# Reading a nanobody interface, mutant by mutant

The nanobody covers a mostly helical surface of a SirA family protein from Azospirillum, where hydrophobic side chains lie beside positively charged arginines and lysines.

Target sequence: MSDHPLDTKGLQCPLPVLRARKAMKAIAVGDTLTVEATDPGSRKDFPAFCDATGNRLLSVEEVGGVLRFVIERLV

Starting nanobody (VHH): QVQLVESGGGLVQSGDSLRLSCTASGRISYLDLMGWYRQAPGKRRELVADIYGKVPEDYADSVKGRFTISRDNTKDTVYLQMNSLKPEDTAVYYCNAVTARYFADYWGKGTQVTVSS

The two are predicted to dock like this:
Amino acid sequence: MSDHPLDTKGLQCPLPVLRARKAMKAIAVGDTLTVEATDPGSRKDFPAFCDATGNRLLSVEEVGGVLRFVIERLV
Amino acid sequence: QVQLVESGGGLVQSGDSLRLSCTASGRISYLDLMGWYRQAPGKRRELVADIYGKVPEDYADSVKGRFTISRDNTKDTVYLQMNSLKPEDTAVYYCNAVTARYFADYWGKGTQVTVSS
Repeated sequence: MSDHPLDTKGLQCPLPVLRARKAMKAIAVGDTLTVEATDPGSRKDFPAFCDATGNRLLSVEEVGGVLRFVIERLV
Repeated sequence: QVQLVESGGGLVQSGDSLRLSCTASGRISYLDLMGWYRQAPGKRRELVADIYGKVPEDYADSVKGRFTISRDNTKDTVYLQMNSLKPEDTAVYYCNAVTARYFADYWGKGTQVTVSS
């Protein structure tokens, strides 16, 4: 199992989620994707993305205006 | 419902060009990201290129400088111009469309591209 970073800082909705969806296709089941985002809409979008796609949101953190989501690929 | 139909595949020689087309029909007004994936026998389906709106978003490293993605003014048709084709480009090419609002993927049935040496 490995972690894959994805930088979406400075991108606005819907680009962070679209990039995360693309990145999830490229990692193995059981891997994690760590997404950095600055668009406030990401707070709603990433939990919704995980729920809709059947993947697990492991954590959400915010430091200095940067949101960090850790997502486990389950499917 | 969205339906994607690919065309333009075929058998060509190394160094040749092909242009793939993908036309979307149905409820296409919310298709944000469209693109091309390919799958060679025994390999995983991989991204070739995609386009957000009319602006190219990403290209696979192996096709940069050789392939160009574009989209027509109505946004219902996406093209992949494939120049300087190599045998390694042999694969079934699939059109993909994604909406962020509903997190829905749509896939075409694929078109075969075969490049002989």

All structures and binding outcomes here are computed, not measured, and may be mistaken. Numbering runs sequentially along each chain, without an antibody scheme. Every mutation is in the binder, and each mutant is compared with the baseline, the best design so far.

## 1. N96→Y and F103→Q

Q: What do N96→Y and F103→Q do in CDR3?

A: The mutant ranks worse and cannot be placed reliably. N96 only grazes target K25, but F103 rests against target V17, A48, F49 and A52. Polar glutamine probably suits that hydrophobic patch poorly, though either mutation could be responsible.

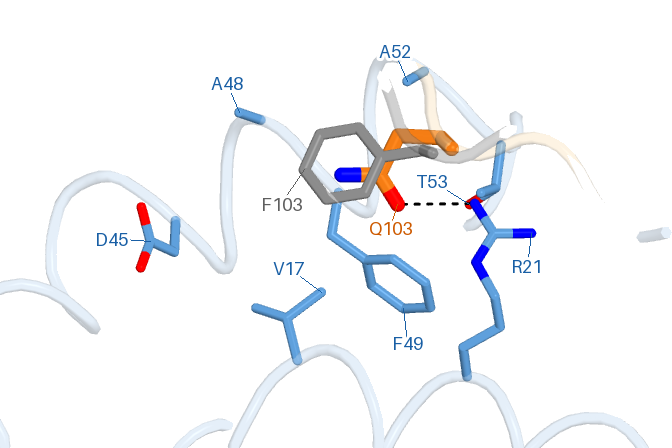
F103→Q near target V17, A48, F49 and A52, with the old side chain gray, the new one orange and target residues blue. Only one of the repeated predictions is pictured each time, with dashes for its possible hydrogen bonds; the text goes by what most predictions agree on, which may be fewer bonds.

## 2. F103→S

Q: How does F103→S fare alone?

A: It ranks worse, with an uncertain binding position. Serine could still make the backbone hydrogen bond to target R21, so the missing ring is the likely cause.

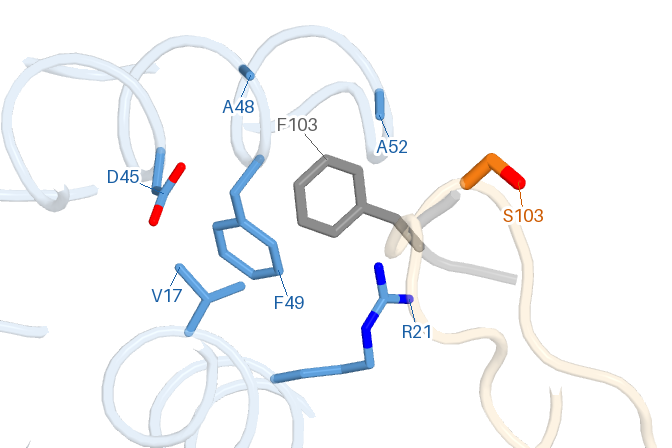
F103→S near target V17, R21, A48, F49 and A52.

## 3. D50→S and D105→E

Q: What follows from D50→S in CDR2 with D105→E in CDR3?

A: The pair ranks worse, and no dependable complex emerges. In the baseline, D50 forms a salt bridge with target K22, and D105 with target R21 and K25. Serine removes one charge and glutamate extends the other's reach; either might matter.

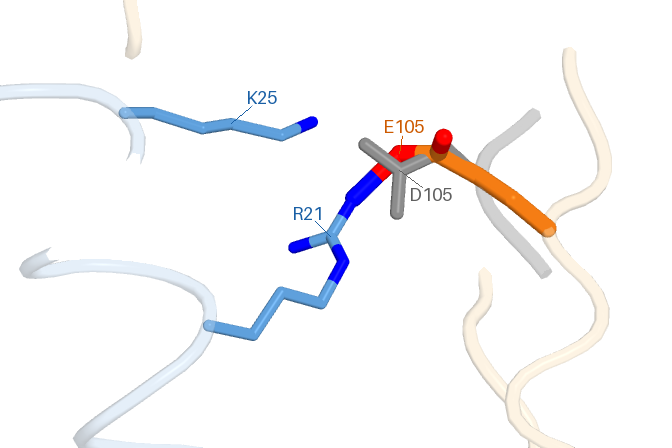
D105→E beside target R21 and K25.

## 4. L31→F and A104→P

Q: What about L31→F in CDR1 and A104→P in CDR3?

A: The ranking is about level, so the baseline stays. Neither residue at 31 holds steady contact with the target, and both at 104 just brush target R21. Binder F103 loses target V17 and A48 without evident cost.

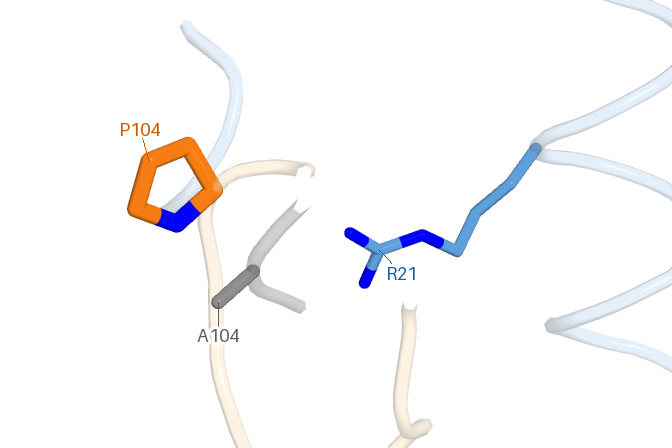
A104→P beside target R21.

## 5. D50→K and N96→F

Q: How do D50→K and N96→F compare with the baseline?

A: They rank worse, leaving the placement unresolved. Lysine at 50 would face target K22 with like charge, plausibly turning attraction into repulsion. The added bulk at 96, near target K25, may also contribute.

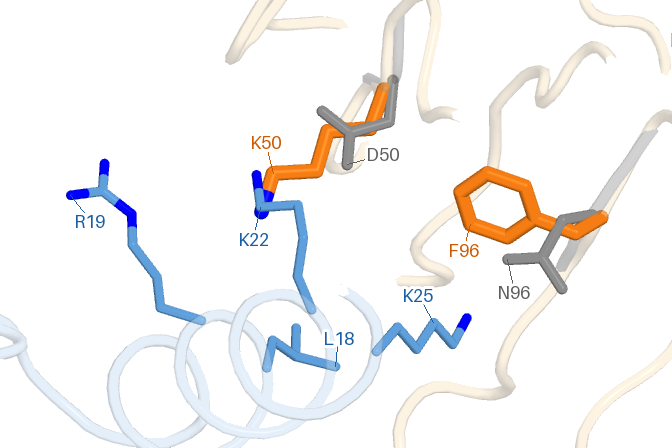
D50→K and N96→F laid onto the earlier design's pose, near target L18, R19, K22 and K25.

## 6. D58→Y

Q: What happens with D58→Y in CDR2?

A: This mutant ranks worse and has no trustworthy pose. Tyrosine cannot reproduce the salt bridge from D58 to target K22, and its ring may be too bulky here.

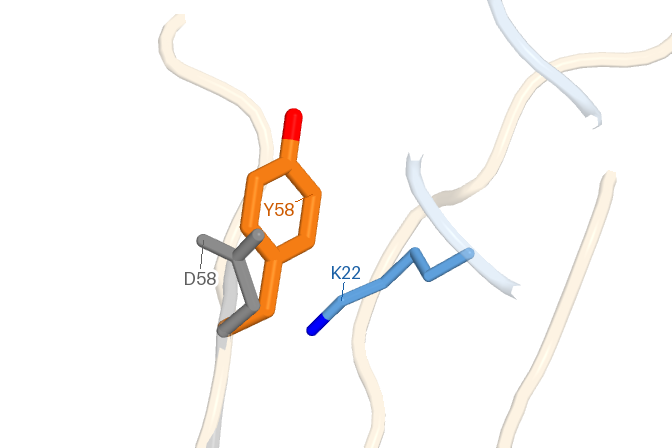
D58→Y laid onto the earlier design's pose, beside target K22.

## 7. V98→M and A100→Y

Q: Where do V98→M and A100→Y in CDR3 lead?

A: The mutant ranks far better and becomes the baseline. Position 98 trades target L18 for R21. Where A100 touches target P14 and L18, Y100 meets target C13, P14, V17 and D45, hydrogen bonding to D45.

The backbones of binder T99 and A104 gain hydrogen bonds to target R21. Binder W107 reaches target K25, while binder Y37 loses its hydrogen bond to that lysine. The larger side chains seem to fill the surface more fully, but their shares of the gain are not separated.

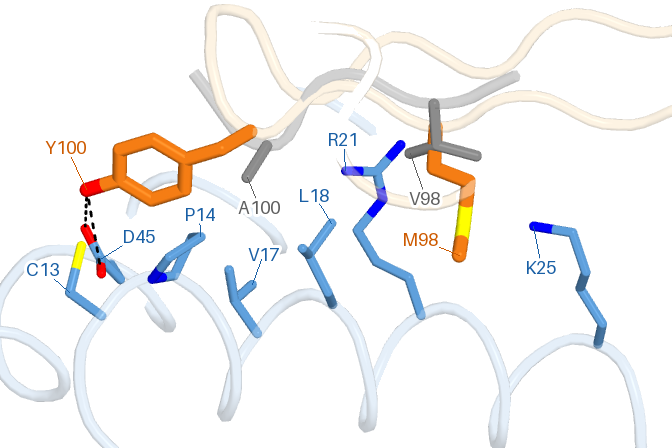
A100→Y and V98→M among target C13, P14, V17, L18, R21, K25 and D45.

## 8. D58→S and A104→L

Q: What is the effect of D58→S with A104→L?

A: The pair ranks better, and both mutations carry forward. S58 replaces the salt bridge to target K22 with a hydrogen bond, suggesting that tyrosine's difficulty here involves size more than lost charge. L104 keeps the backbone bond to target R21. Binder M98 picks up target L18, and binder R44 nears the like-charged target R73. Neither mutation can be credited alone.

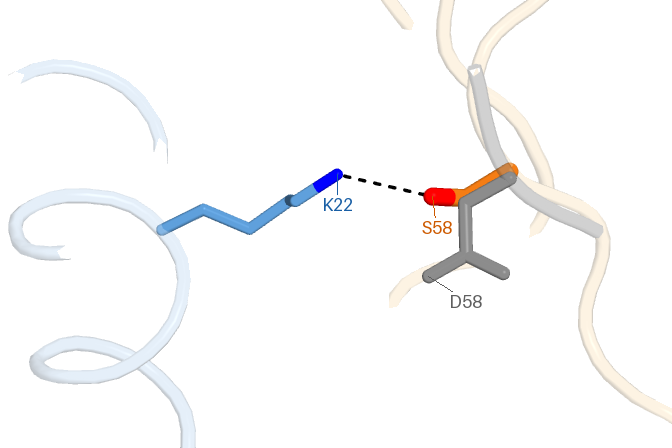
D58→S beside target K22.

## 9. M98→V and D105→E

Q: How does M98→V combine with D105→E?

A: The result ranks far worse. M98 spans target L18, R21 and K25, whereas the shorter valine reaches only R21. Binder Y37 and L47 lose target K25 and K22, respectively, and binder R44 leaves target R73. E105 retains both salt bridges, which hints at lost packing as the cause without clearing glutamate.

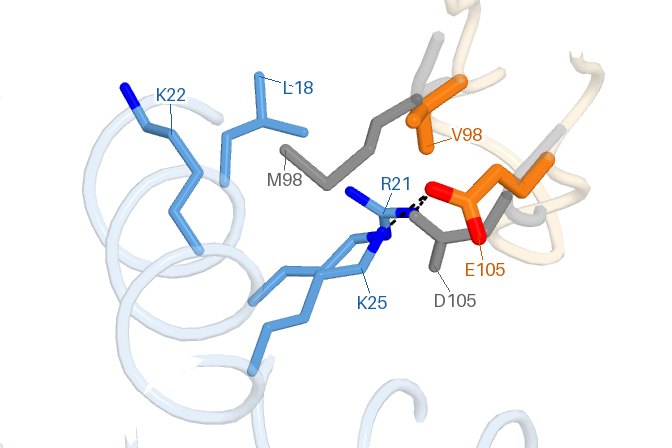
M98→V and D105→E near target L18, R21, K22 and K25.

## 10. E57→M and M98→V

Q: And E57→M in CDR2 together with M98→V?

A: This ranks far worse, with no credible docking. Methionine cannot make the salt bridge from E57 to target R19, and valine shortens the reach at 98. Both could contribute.

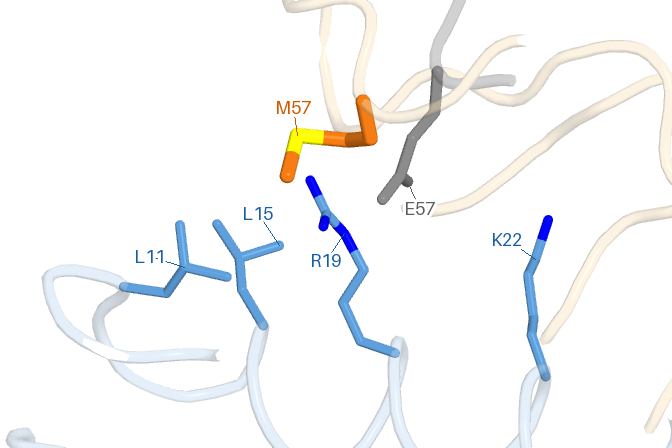
E57→M near target L15, R19 and K22.

## 11. D105→Y

Q: What does D105→Y do by itself?

A: It ranks far worse, and the binder's position becomes doubtful. A bulky neutral ring replaces the acid that pairs with target R21 and K25, probably removing an electrostatic anchor.

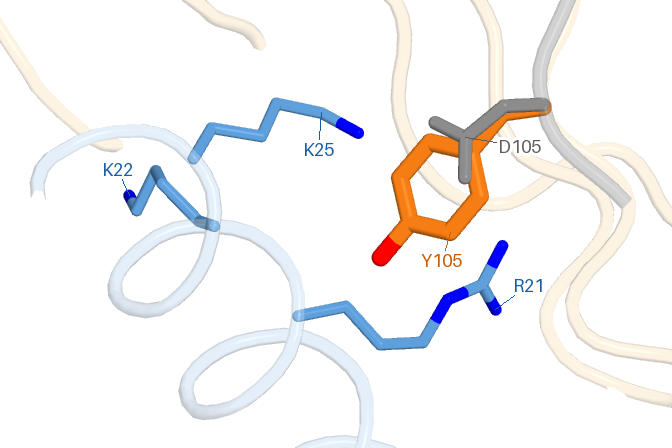
D105→Y laid onto the earlier design's pose, near target R21, K22 and K25.

## 12. E57→G and D105→S

Q: What comes of E57→G and D105→S?

A: Together they rank far worse, without a settled pose. The acids facing target R19, R21 and K25 are gone. These replacements are small, so lost charge is a likelier explanation than crowding.

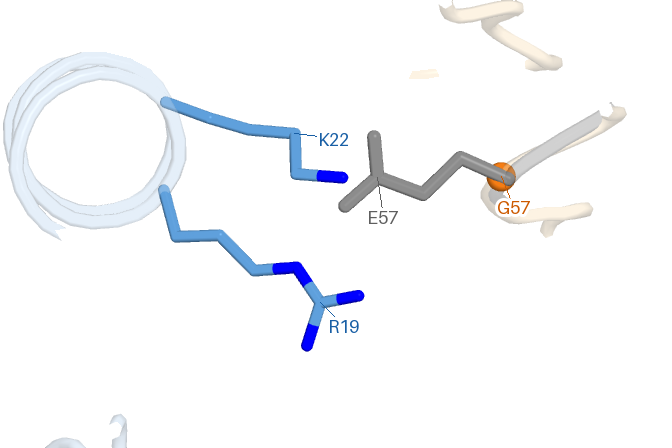
E57→G laid onto the earlier design's pose, near target R19 and K22.

## 13. S29→I

Q: How does S29→I in CDR1 turn out?

A: It ranks better and is the new baseline. Neither serine nor isoleucine touches the target consistently. Binder R44 is no longer close to target R73, which might ease repulsion, but the contacts offer no direct explanation.

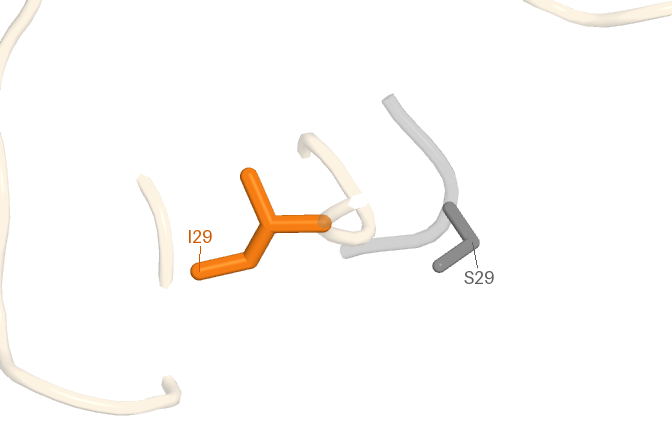
S29→I with the old binder laid onto the new pose and no target residue close enough to draw.

## 14. M98→E and Y100→G

Q: What results from M98→E and Y100→G?

A: The mutant ranks far worse and lacks a reliable pose. Glycine removes the ring and hydroxyl that engage target C13, P14, V17 and D45. Glutamate might attract target R21 and K25, which M98 lies against, but any such benefit does not rescue the pair.

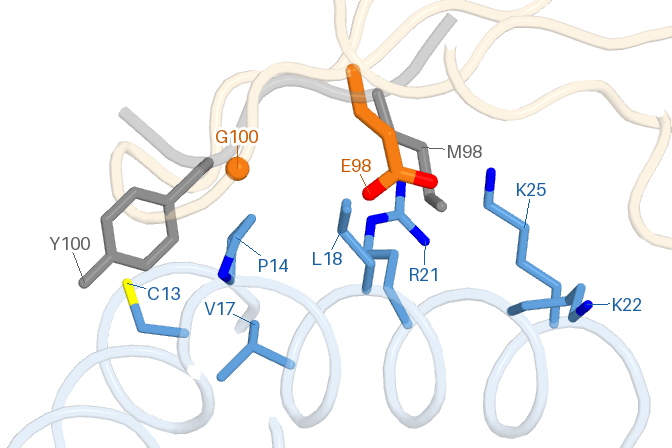
Y100→G and M98→E among target C13, P14, V17, L18, R21, K22 and K25.

## 15. F103→H and D105→Q

Q: What about F103→H with D105→Q?

A: They rank far worse, and the complex is poorly defined. Histidine brings a more polar ring to the patch around target F49. Glutamine cannot form the salt bridge that D105 makes with target K25 in this baseline. Either change could explain the drop.

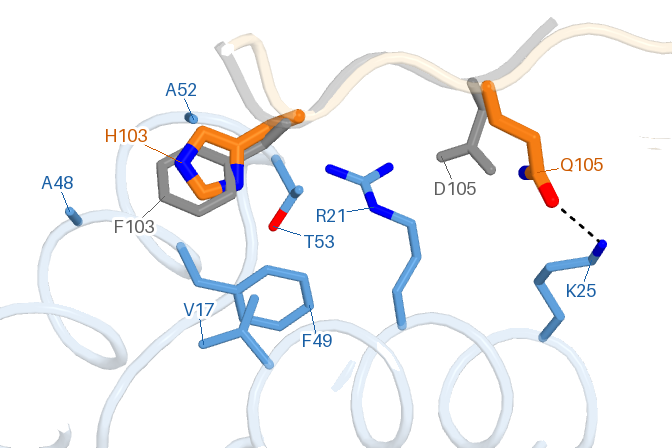
F103→H and D105→Q near target V17, R21, K25, A48, F49 and A52.

## 16. E57→I

Q: How does E57→I fare alone?

A: It ranks far worse, with no convincing placement. This isolates position 57 and suggests that its salt bridge to target R19 matters, consistent with the methionine and glycine mutants.

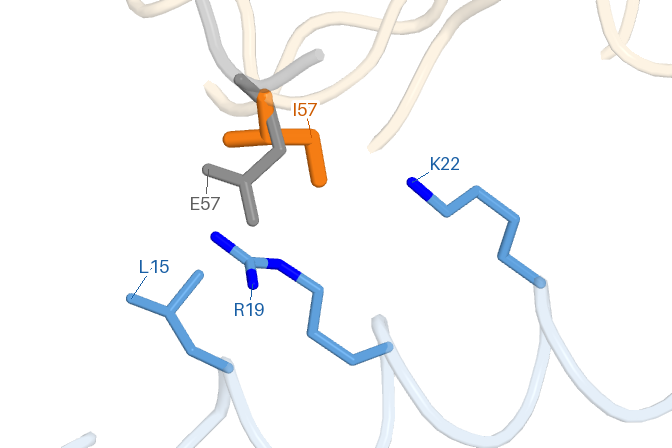
E57→I near target L15, R19 and K22.

## 17. D32→N and L33→I

Q: What do D32→N and L33→I do in CDR1?

A: The pair ranks worse. N32 keeps the contact with target L18, and I33 engages L18 more fully than leucine does. Binder E57 gains packing with target R19 and a salt bridge to K22, while binder Y52 loses target P14. These shifts do not clearly explain the decline.

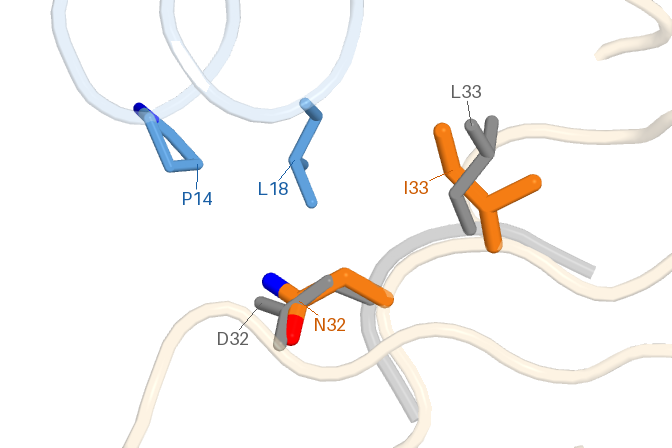
D32→N and L33→I near target P14 and L18.

## 18. D32→T and Y52→T

Q: Where does D32→T with Y52→T in CDR2 rank?

A: It ranks far worse, and its pose is uncertain. D32 touches target L18, and Y52 covers target P14, L15 and L18. Threonine is probably too small to replace that ring, although the mutation at 32 may share responsibility.

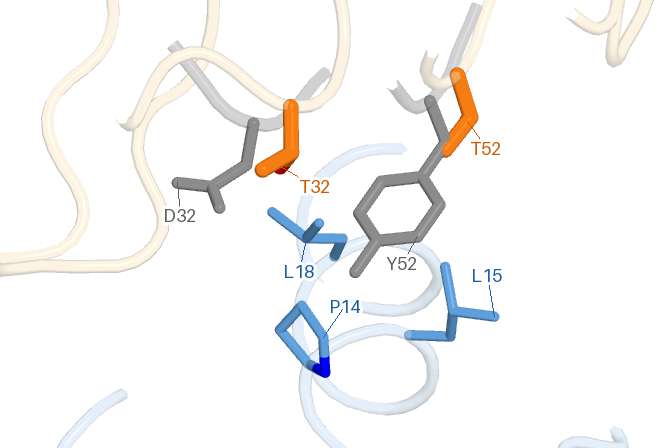
Y52→T and D32→T near target P14, L15 and L18.

## 19. Y100→N

Q: What happens with Y100→N?

A: The mutant ranks far worse. Asparagine keeps only target P14, losing C13, V17 and the hydrogen bond to D45. Binder D32 also loses target L18, while binder L33 gains target K22. Polarity alone seems unable to replace tyrosine's reach and broad ring.

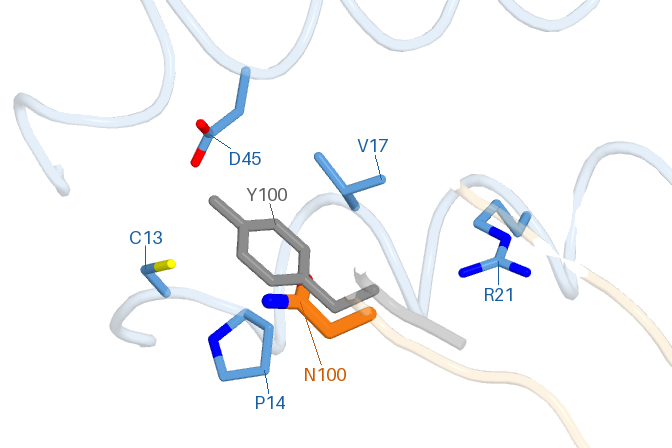
Y100→N near target C13, P14, V17, R21 and D45.

## What this target wants from a binder

The best design is mutant 13, carrying S29→I, D58→S, V98→M, A100→Y and A104→L. It ranks far better than the start, with a confidently predicted interface.

Final sequence: QVQLVESGGGLVQSGDSLRLSCTASGRIIYLDLMGWYRQAPGKRRELVADIYGKVPESYADSVKGRFTISRDNTKDTVYLQMNSLKPEDTAVYYCNAMTYRYFLDYWGKGTQVTVSS

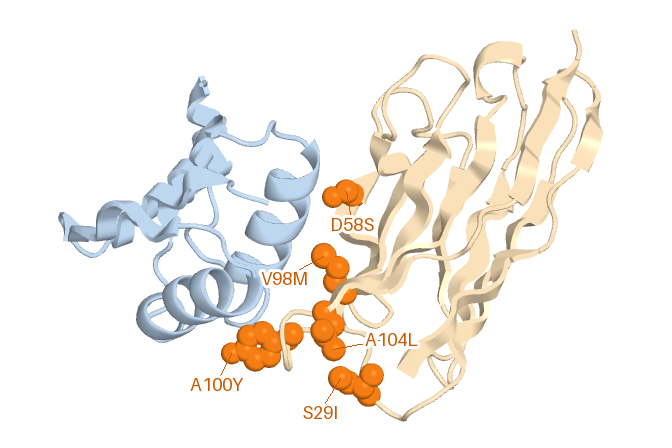
The whole final complex, with the target pale blue, the binder pale orange and side chains that differ from the start as orange spheres.

The predictions favor aromatic side chains on the hydrophobic patches: binder Y100 over target C13, P14 and V17, with a hydrogen bond to D45, and binder F103 against target V17, A48, F49 and A52. Binder Y52 over target P14, L15 and L18 and a long, flexible M98 along target R21 and K25 also appear useful, though neither is tested alone.

Opposite the positive charges, they favor acids: binder E57 for target R19, D105 for target K25 and, less certainly, D50 for target K22. A small polar serine suffices at binder position 58. The predictions argue against bulk at 58, against small or polar replacements for the interface rings, and against removing or reversing the charges at 50, 57 and 105.